# Shaping a nanobody against an ArsR family regulator

The target is a bacterial ArsR family transcriptional regulator.

Target sequence: MMEAERAEEIREFFPEAYIKRAVKILRLLSDESRLRIMLFLAKEGSSYVTRIAESLGMNQTTLSHHLALLRATDLVTTHRDGKNIYYDINRPVWKEMGLEFFQHLKKGPDVKFLDKFIIKMME

Starting nanobody, numbered sequentially along its chain: QLQLVESGGGLVQAGGSMRLSCAASGSIIDSSVGWHRQAPGKQRELVAAIWETSTDYDDSVKGRFTISRDNTKNTVYLQMNSLKVEDTAVYYCARRDIVSSDLEYWGQGTQVTVSS

Modelled complex:
Amino acid sequence: MMEAERAEEIREFFPEAYIKRAVKILRLLSDESRLRIMLFLAKEGSSYVTRIAESLGMNQTTLSHHLALLRATDLVTTHRDGKNIYYDINRPVWKEMGLEFFQHLKKGPDVKFLDKFIIKMME
Amino acid sequence: QLQLVESGGGLVQAGGSMRLSCAASGSIIDSSVGWHRQAPGKQRELVAAIWETSTDYDDSVKGRFTISRDNTKNTVYLQMNSLKVEDTAVYYCARRDIVSSDLEYWGQGTQVTVSS
């Protein structure tokens, strides 16, 4: 079997742009602090910097640098409510990444995952 | 030990421009770099950050400030245009490894004074 032919099949299964973006996200989330920030926001929802810092026991200057990187890469988004800036997970980006990941596993309307789970893709 | 040296600060009139430099004694290619500022009586705040080609800015400076890097010189720049009196502060650069971010290195700071 030709190695070049198999490599082409794998690239067509997941576009190169998707792979590069996924690797960038994984590099950012390999840092424990950034991962904890993302998990906090996933669980607690939109939150302002002071609440995130207090909840995670993190210096605010350090937290601000992490949030800047997460926003620069579109993993979080912000909105202003009066004098406060709130951070939240950028749900469209995460939905897009999830849809691309799972769309090649579909059988009908559902995704079979790890031969144990059926994931129903919502519109 | 990695050292960071800021330069380029000074006195400038409102509406003017200034460029700050942050020169590192070692490679910054696998690092994020941020510019921070601290005005008298205020907490230090992040102004801009860069990792590879990804950049972020505080809302108060977006459109006026541009962060950039030159990996061959291990230097990060902050181009500040349309300066305002409220931009007056000591500006510090900070560097962190992208995957092991517990360690950070700071420069000594450079004073930027805007107005009058």

Every structure and outcome here is a computed prediction, and none has been checked by experiment.

## CDR2 beside the target's Lys24 and Arg27

Would Ser54→Lys, in the binder's CDR2 loop, strengthen its grip on the target?

Prediction: No, it weakens the grip, and the starting design remains the running best. Ser54 hydrogen-bonds to target Lys24 and rests against Ala72, whereas the mutant cannot be placed with confidence. A positive side chain may be unwelcome so near another lysine.

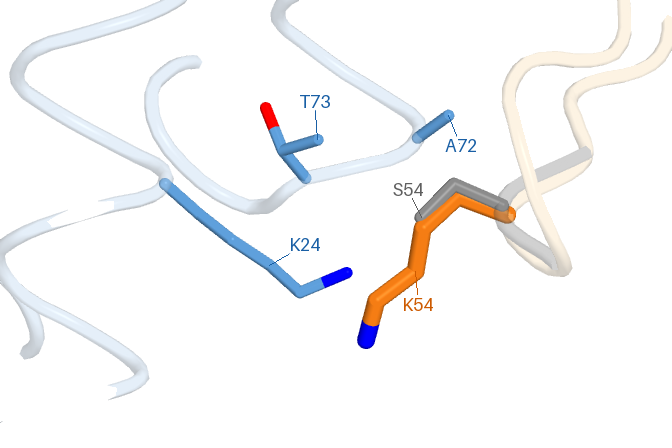
Ser54→Lys near target Lys24, Ala72 and Thr73, with the old side chain gray, the new one orange and target residues blue. In every panel, a dashed line is a polar contact in that particular model; the text goes by what most predictions agree on, which may be fewer bonds.

Does Ser54→Gly reduce the binder's affinity for the target?

Prediction: Yes, modelled affinity falls sharply. Glycine leaves no side chain to meet target Lys24 or Ala72, and no reliable binding arrangement emerges. Lost surface contact and a looser loop could both contribute.

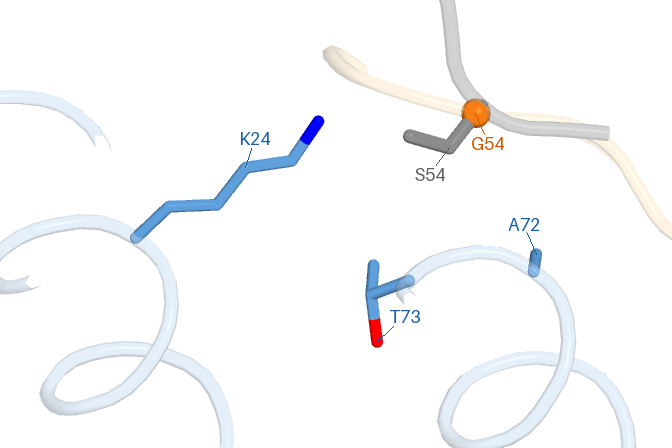
Ser54→Gly laid onto the earlier design's pose, beside target Lys24, Ala72 and Thr73.

What is the binding consequence of Glu52→Tyr, also in CDR2?

Prediction: Greatly reduced binding. The binder's Glu52 forms a salt bridge with target Arg27, which a neutral tyrosine cannot reproduce. The mutant's placement is uncertain, so either the missing charge or the bulky ring could be responsible.

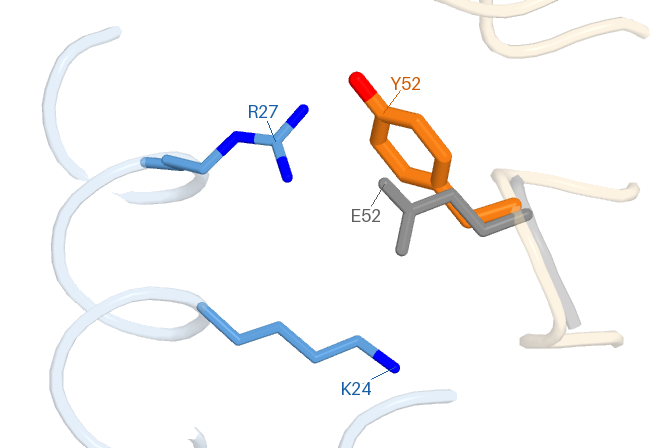
Glu52→Tyr superimposed on the earlier pose, with target Lys24 and Arg27.

## The polar contacts of CDR3 and CDR2

Would Ser101→Asn, in CDR3, tighten the binder's hold?

Prediction: No, the hold is expected to weaken. Ser101 hydrogen-bonds to target Asp31 through both its backbone and its side chain. Asparagine is also polar, but the mutant has no dependable pose, and its longer amide may not fit where the small hydroxyl does.

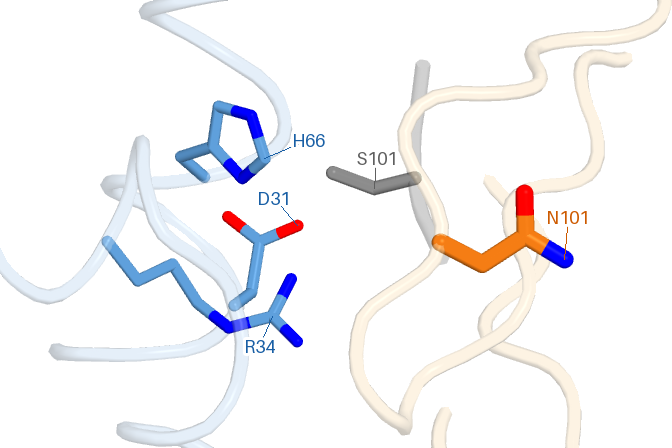
Ser101→Asn beside target Asp31, Arg34 and His66.

Does Arg96→Lys, in the same loop, lower the binder's affinity?

Prediction: No, affinity seems steady, and the running best keeps arginine. Arg96 hydrogen-bonds to target Thr62 and lies against Thr62 and His65. Lysine gives up that bond and settles against His65 and His66, which suggests that either long, basic side chain can serve here.

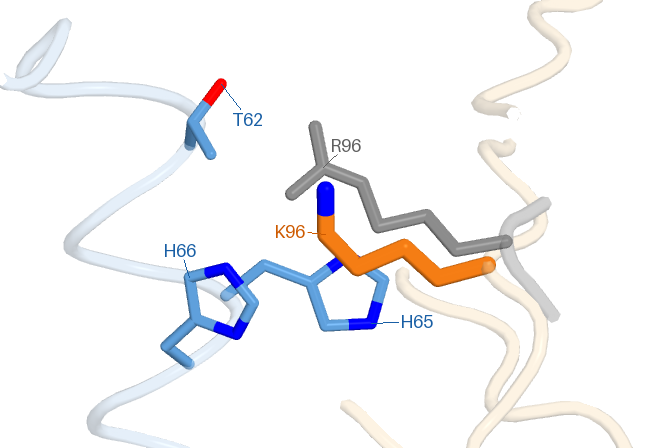
Arg96→Lys with target Thr62, His65 and His66.

How does binding respond to Asp56→Leu in CDR2?

Prediction: Binding is greatly reduced. The binder's Asp56 sits against target Ala68, Arg71 and Ala72 and forms a salt bridge with Arg71. Leucine is similarly branched but uncharged, and the mutant finds no convincing pose, so the charge pairing probably matters.

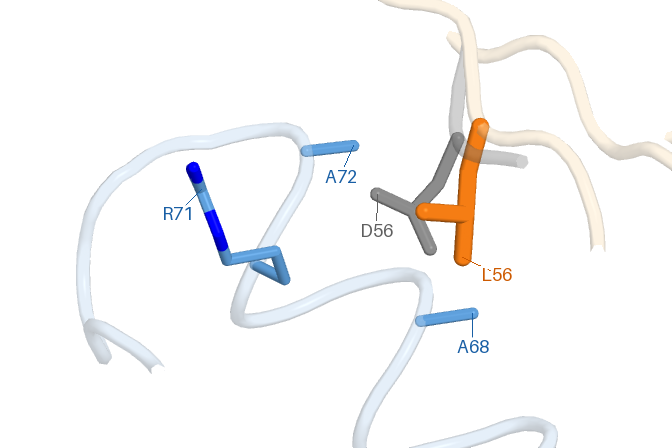
Asp56→Leu next to target Ala68, Arg71 and Ala72.

Would Ser101→Ala strengthen how the binder grips the target?

Prediction: No, it weakens the modelled grip. Alanine lacks the hydroxyl that bonds to target Asp31, and the mutant's own contacts are uncertain. Since a larger polar residue and a small nonpolar one both fall short, this spot appears to prefer a compact hydrogen-bond donor.

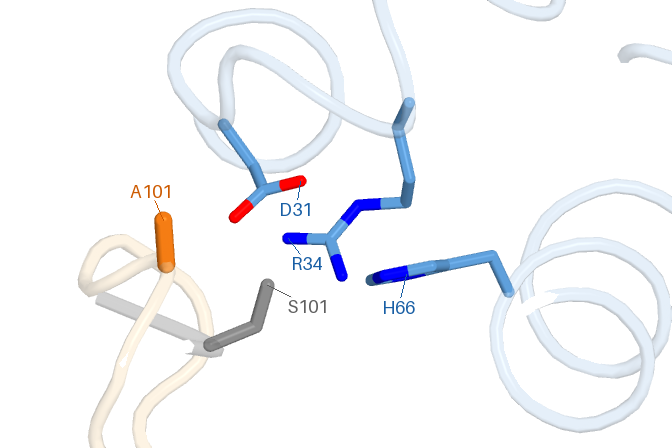
Ser101→Ala near target Asp31, Arg34 and His66.

## The CDR2 patch facing the target's Lys24 and Thr73

Does Ser54→Phe reduce the binder's affinity for the target?

Prediction: No, affinity seems to increase, and this mutant becomes the running best. Phenylalanine gives up serine's hydrogen bond to target Lys24 but lies against Lys24, Ala72 and Thr73, while the binder's Glu52 gains a salt bridge to Lys24. Alongside the lysine and glycine results, this suggests that broad, uncharged packing is worth more here than the hydrogen bond.

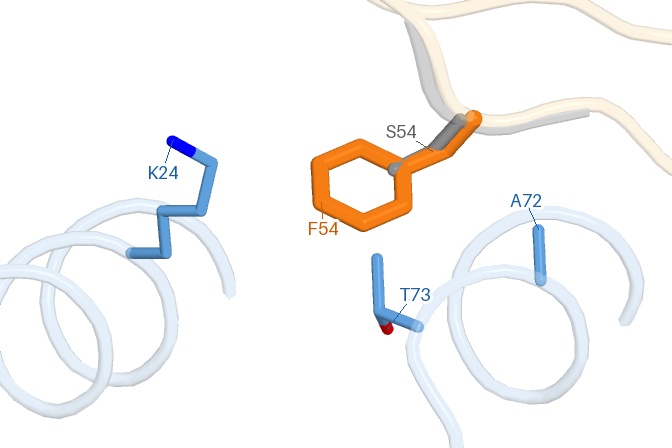
Ser54→Phe with target Lys24, Ala72 and Thr73.

What does the binder mutation Glu52→Asp mean for binding?

Prediction: Essentially unaltered binding, so Glu52 stays. Glutamate now pairs with both Lys24 and Arg27 of the target, while the shorter aspartate pairs only with Lys24. Having an acid beside this basic patch may matter more than its exact reach.

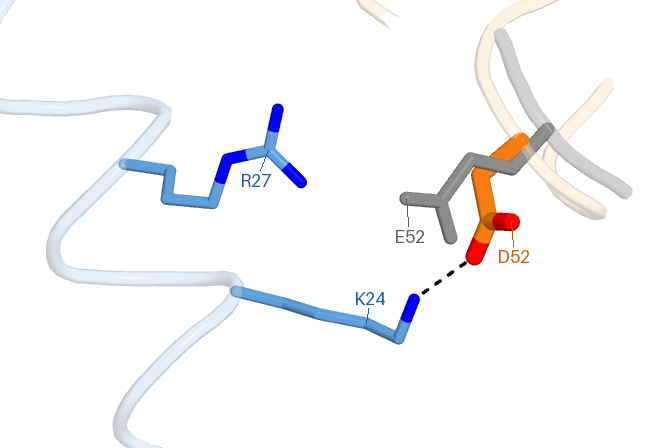
Glu52→Asp beside target Lys24 and Arg27.

Would Trp51→Gly, in CDR2, give the binder a firmer grip?

Prediction: No, the computed grip is far weaker. Trp51 spreads across target Lys24, Leu28 and Thr73, and with glycine the complex cannot be modelled confidently. Removing the large ring probably empties a central part of the interface.

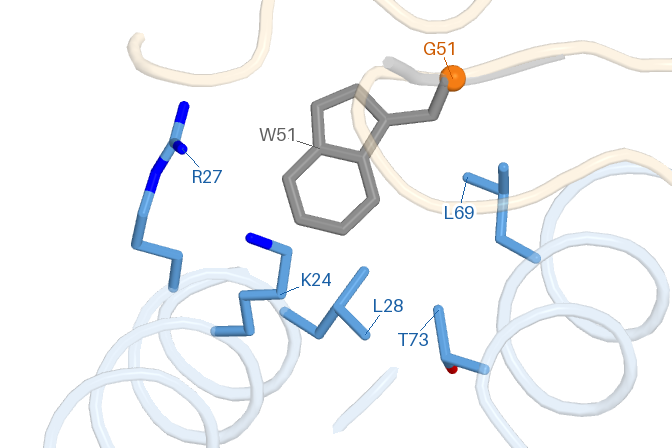
Trp51→Gly laid onto the earlier pose, among target Lys24, Arg27, Leu28, Leu69 and Thr73.

With Phe54 now in the binder, does Glu52→Tyr lower affinity?

Prediction: Yes, affinity seems to drop steeply. The salt bridges to target Lys24 and Arg27 are no longer possible, and again no trustworthy pose appears. Tyrosine fares badly in both backgrounds while aspartate is tolerated, which points to a need for a modestly sized acid.

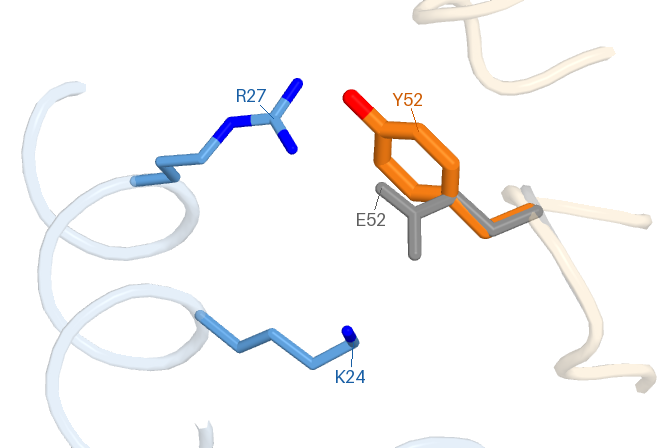
Glu52→Tyr overlaid on the earlier design's pose, near target Lys24 and Arg27.

## The loops around the target's Ser30, His65 and Arg71

What is the binding consequence of Val99→Ser in CDR3?

Prediction: Enhanced binding, and Ser99 joins Phe54 in the running best. Valine only grazes target Ser30, Asp31 and Arg34, and serine does much the same while also brushing Arg27. A small hydroxyl may suit these polar surroundings, but such faint contacts do not explain the gain.

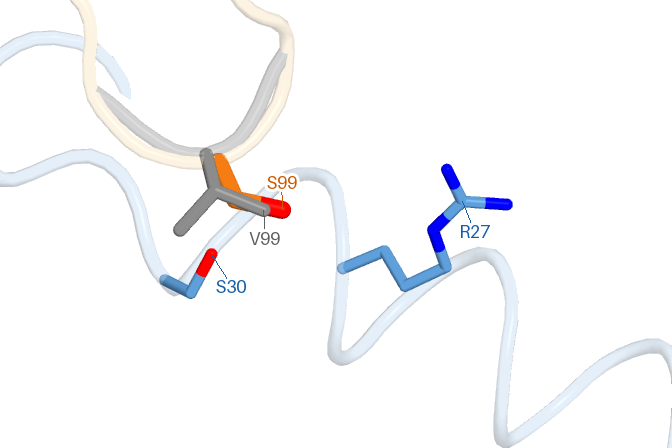
Val99→Ser with target Arg27 and Ser30.

Would Ser32→Leu + Gly34→Tyr, both in CDR1, strengthen the binder's hold?

Prediction: No, the pair greatly weakens it. Leu32 still touches target Leu69 but loses serine's hydrogen bond to His65. Tyr34 bonds to and presses on that histidine, which glycine scarcely reaches. The binder's His36 also engages His65, and its Trp51 meets Leu69.

Elsewhere, binder Leu46 parts from target Ser64, binder Ile98 parts from target Leu28, and binder Ser101 loses its backbone bond to target Asp31. The added bulk may shift the whole binder, though neither mutation can be blamed alone.

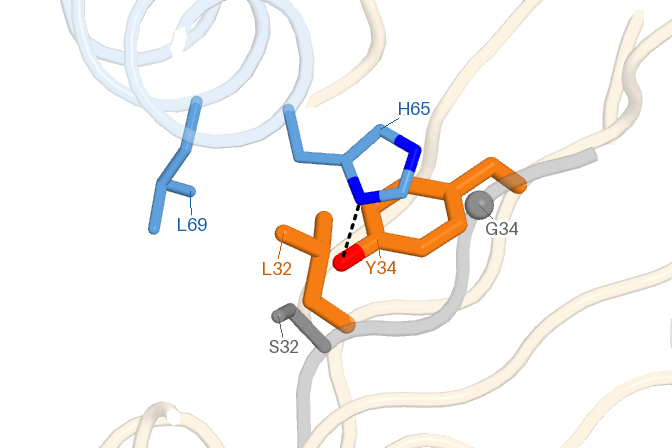
Ser32→Leu + Gly34→Tyr beside target His65 and Leu69.

Does Asp56→Tyr, in CDR2, reduce the binder's affinity?

Prediction: Yes, affinity seems to decrease. Tyrosine keeps the contact with target Ala68 but loses the packing against Arg71 and Ala72, along with the salt bridge. The binder's neighboring Tyr57 also loses its backbone hydrogen bond to Arg71. As with leucine, the likely cost is leaving that arginine without its acidic partner.

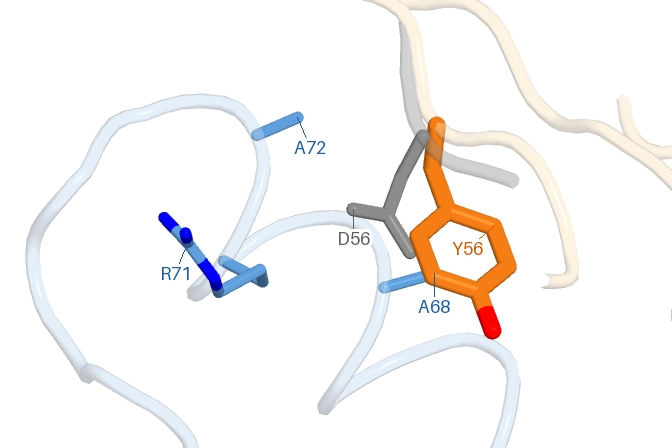
Asp56→Tyr near target Ala68, Arg71 and Ala72.

How does Val33→Ile, in CDR1, affect binding?

Prediction: Binding is about the same, and Val33 is retained. Both side chains only skim target His65, so the extra carbon presumably has little to act on.

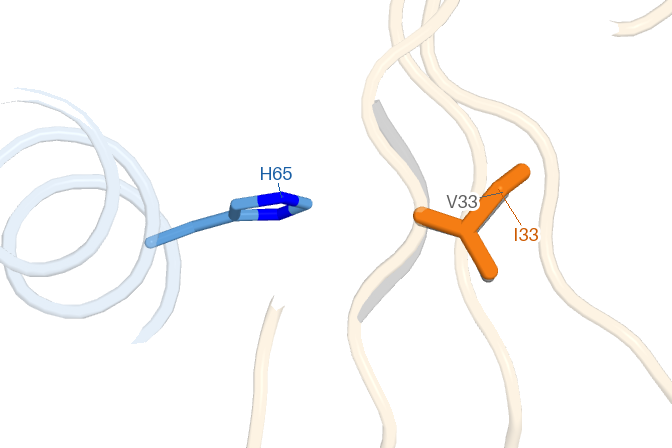
Val33→Ile with target His65.

## The edge of CDR3 and its CDR1 neighbors

Would Asp97→Glu + Ser100→Asp, both in CDR3, tighten the binder's grip?

Prediction: Yes, the pair strengthens modelled binding, and both mutations enter the running best. Position 97 has no lasting target contact before or after, and position 100 stays at the fringe of target Asp31. Farther away, binder Glu52 gains packing against target Lys24. Extra negative charge might complement the site's basic residues, but Asp31 is itself acidic, and the local contacts leave the gain unexplained.

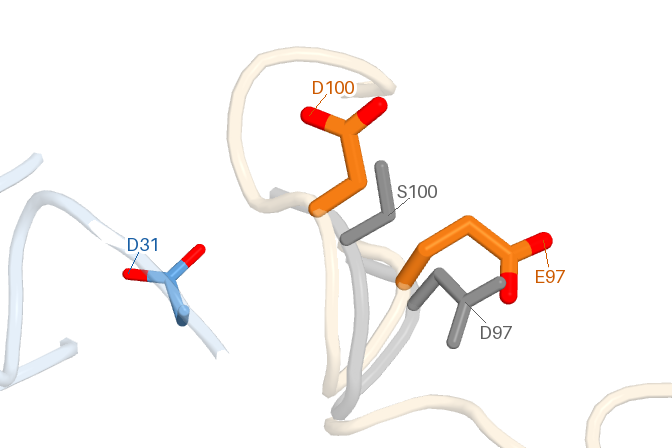
Asp97→Glu + Ser100→Asp, shown with target Asp31.

Does Ser32→Tyr + Glu104→Ala, spanning CDR1 and CDR3, lower the binder's affinity?

Prediction: Yes, computed affinity falls a long way. Tyr32 lies against target His65 and Leu69 without serine's hydrogen bond to His65, and Ala104 loses glutamate's glancing contact with target Thr62. The binder's His36 again engages His65 and its Trp51 reaches Leu69, while its Glu52 stops packing against Lys24. Both pairs that enlarge position 32 do poorly, which casts suspicion on bulk there without isolating it.

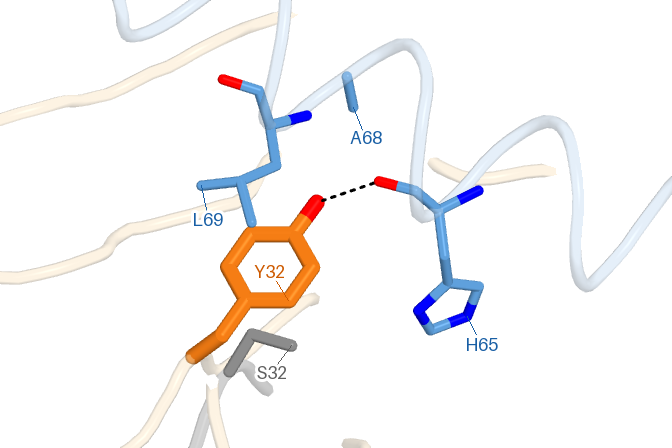
Ser32→Tyr among target His65, Ala68 and Leu69.

What happens to binding with Val33→Thr + Ser99→Gln in the binder?

Prediction: Little or no change, so neither mutation is carried forward. Thr33, like valine, hardly meets target His65. In the running best Ser99 now hydrogen-bonds to target Ser30, and glutamine keeps that bond, although binder Glu52 loses its packing against target Lys24. Position 99 seems to accept polar side chains of different lengths.

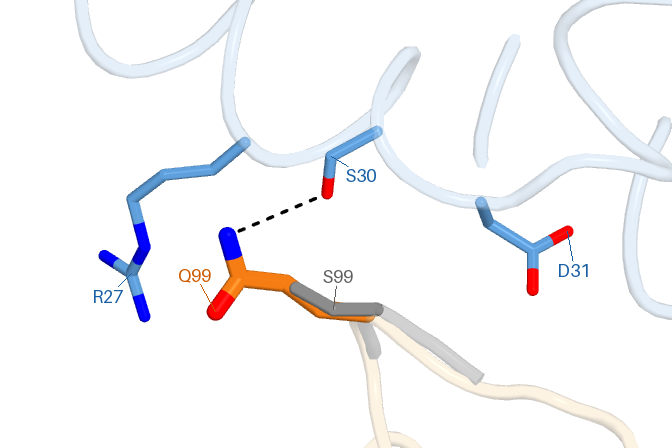
Ser99→Gln beside target Arg27, Ser30 and Asp31.

Would Glu97→Asp, which restores the binder's original residue, strengthen its grip?

Prediction: No, binding stays roughly where it is, and the running best keeps Glu97. Neither acid makes a consistent contact with the target. Because this mutant retains Asp100, it suggests that Ser100→Asp supplies most of the earlier pair's benefit.

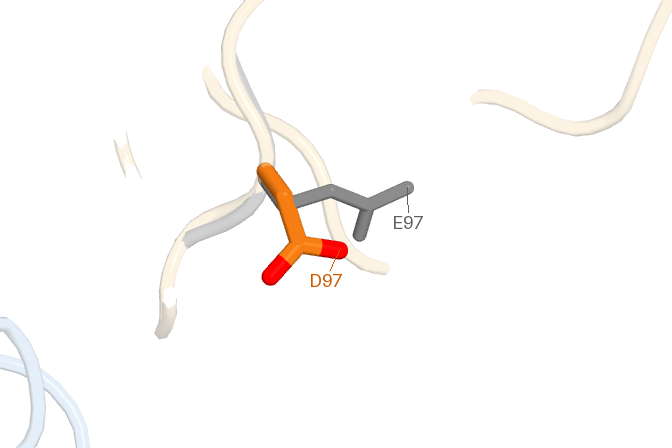
Glu97→Asp, with no target residue near enough to be drawn.

## The interface as a whole

The best design overall carries Ser54→Phe + Asp97→Glu + Val99→Ser + Ser100→Asp. It is predicted to bind far better than the starting nanobody, with moderate confidence in the modelled interface.

Final sequence: QLQLVESGGGLVQAGGSMRLSCAASGSIIDSSVGWHRQAPGKQRELVAAIWETFTDYDDSVKGRFTISRDNTKNTVYLQMNSLKVEDTAVYYCARREISDSDLEYWGQGTQVTVSS

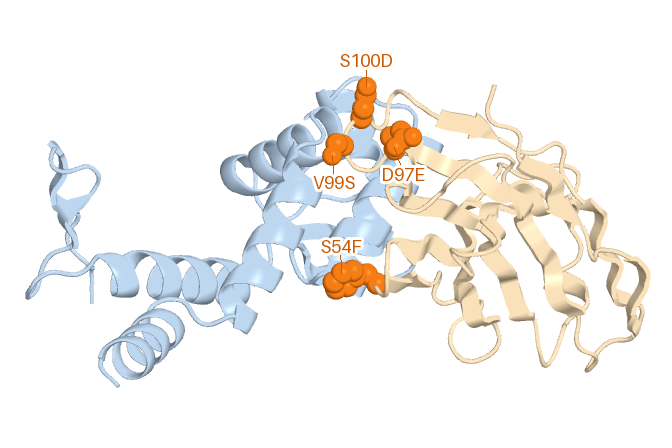
The final complex, with the target pale blue, the binder pale orange and the side chains that differ from the start as orange spheres.

In CDR2, the predictions favor aromatic packing flanked by acids. The binder's Trp51 covers target Lys24, Arg27, Leu28 and Thr73, and its Phe54 extends that patch to Ala72. Position 52 does best with glutamate or aspartate facing target Lys24 and Arg27, and position 56 with aspartate facing Arg71. Salt bridges from binder Asp30 to target Arg27 and from binder Asp59 to target Arg80 continue the theme, though no mutant tests them.

In CDR3, the predictions favor polar side chains at the positions tested: arginine or lysine at 96 against target His65, serine or perhaps glutamine at 99 for target Ser30, and serine at 101 for target Asp31 and His66. Aspartate at 100 appears helpful for unclear reasons, while either acid serves at 97.

They argue against stripping the ring from binder position 51, replacing the acids at 52 or 56 with bulky neutral residues, putting lysine or glycine at 54, or trading Ser101 for alanine or asparagine. More tentatively, they favor keeping CDR1 small at 32 and 34, since the bulkier mutants gain contacts around target His65 yet are predicted to bind much more weakly.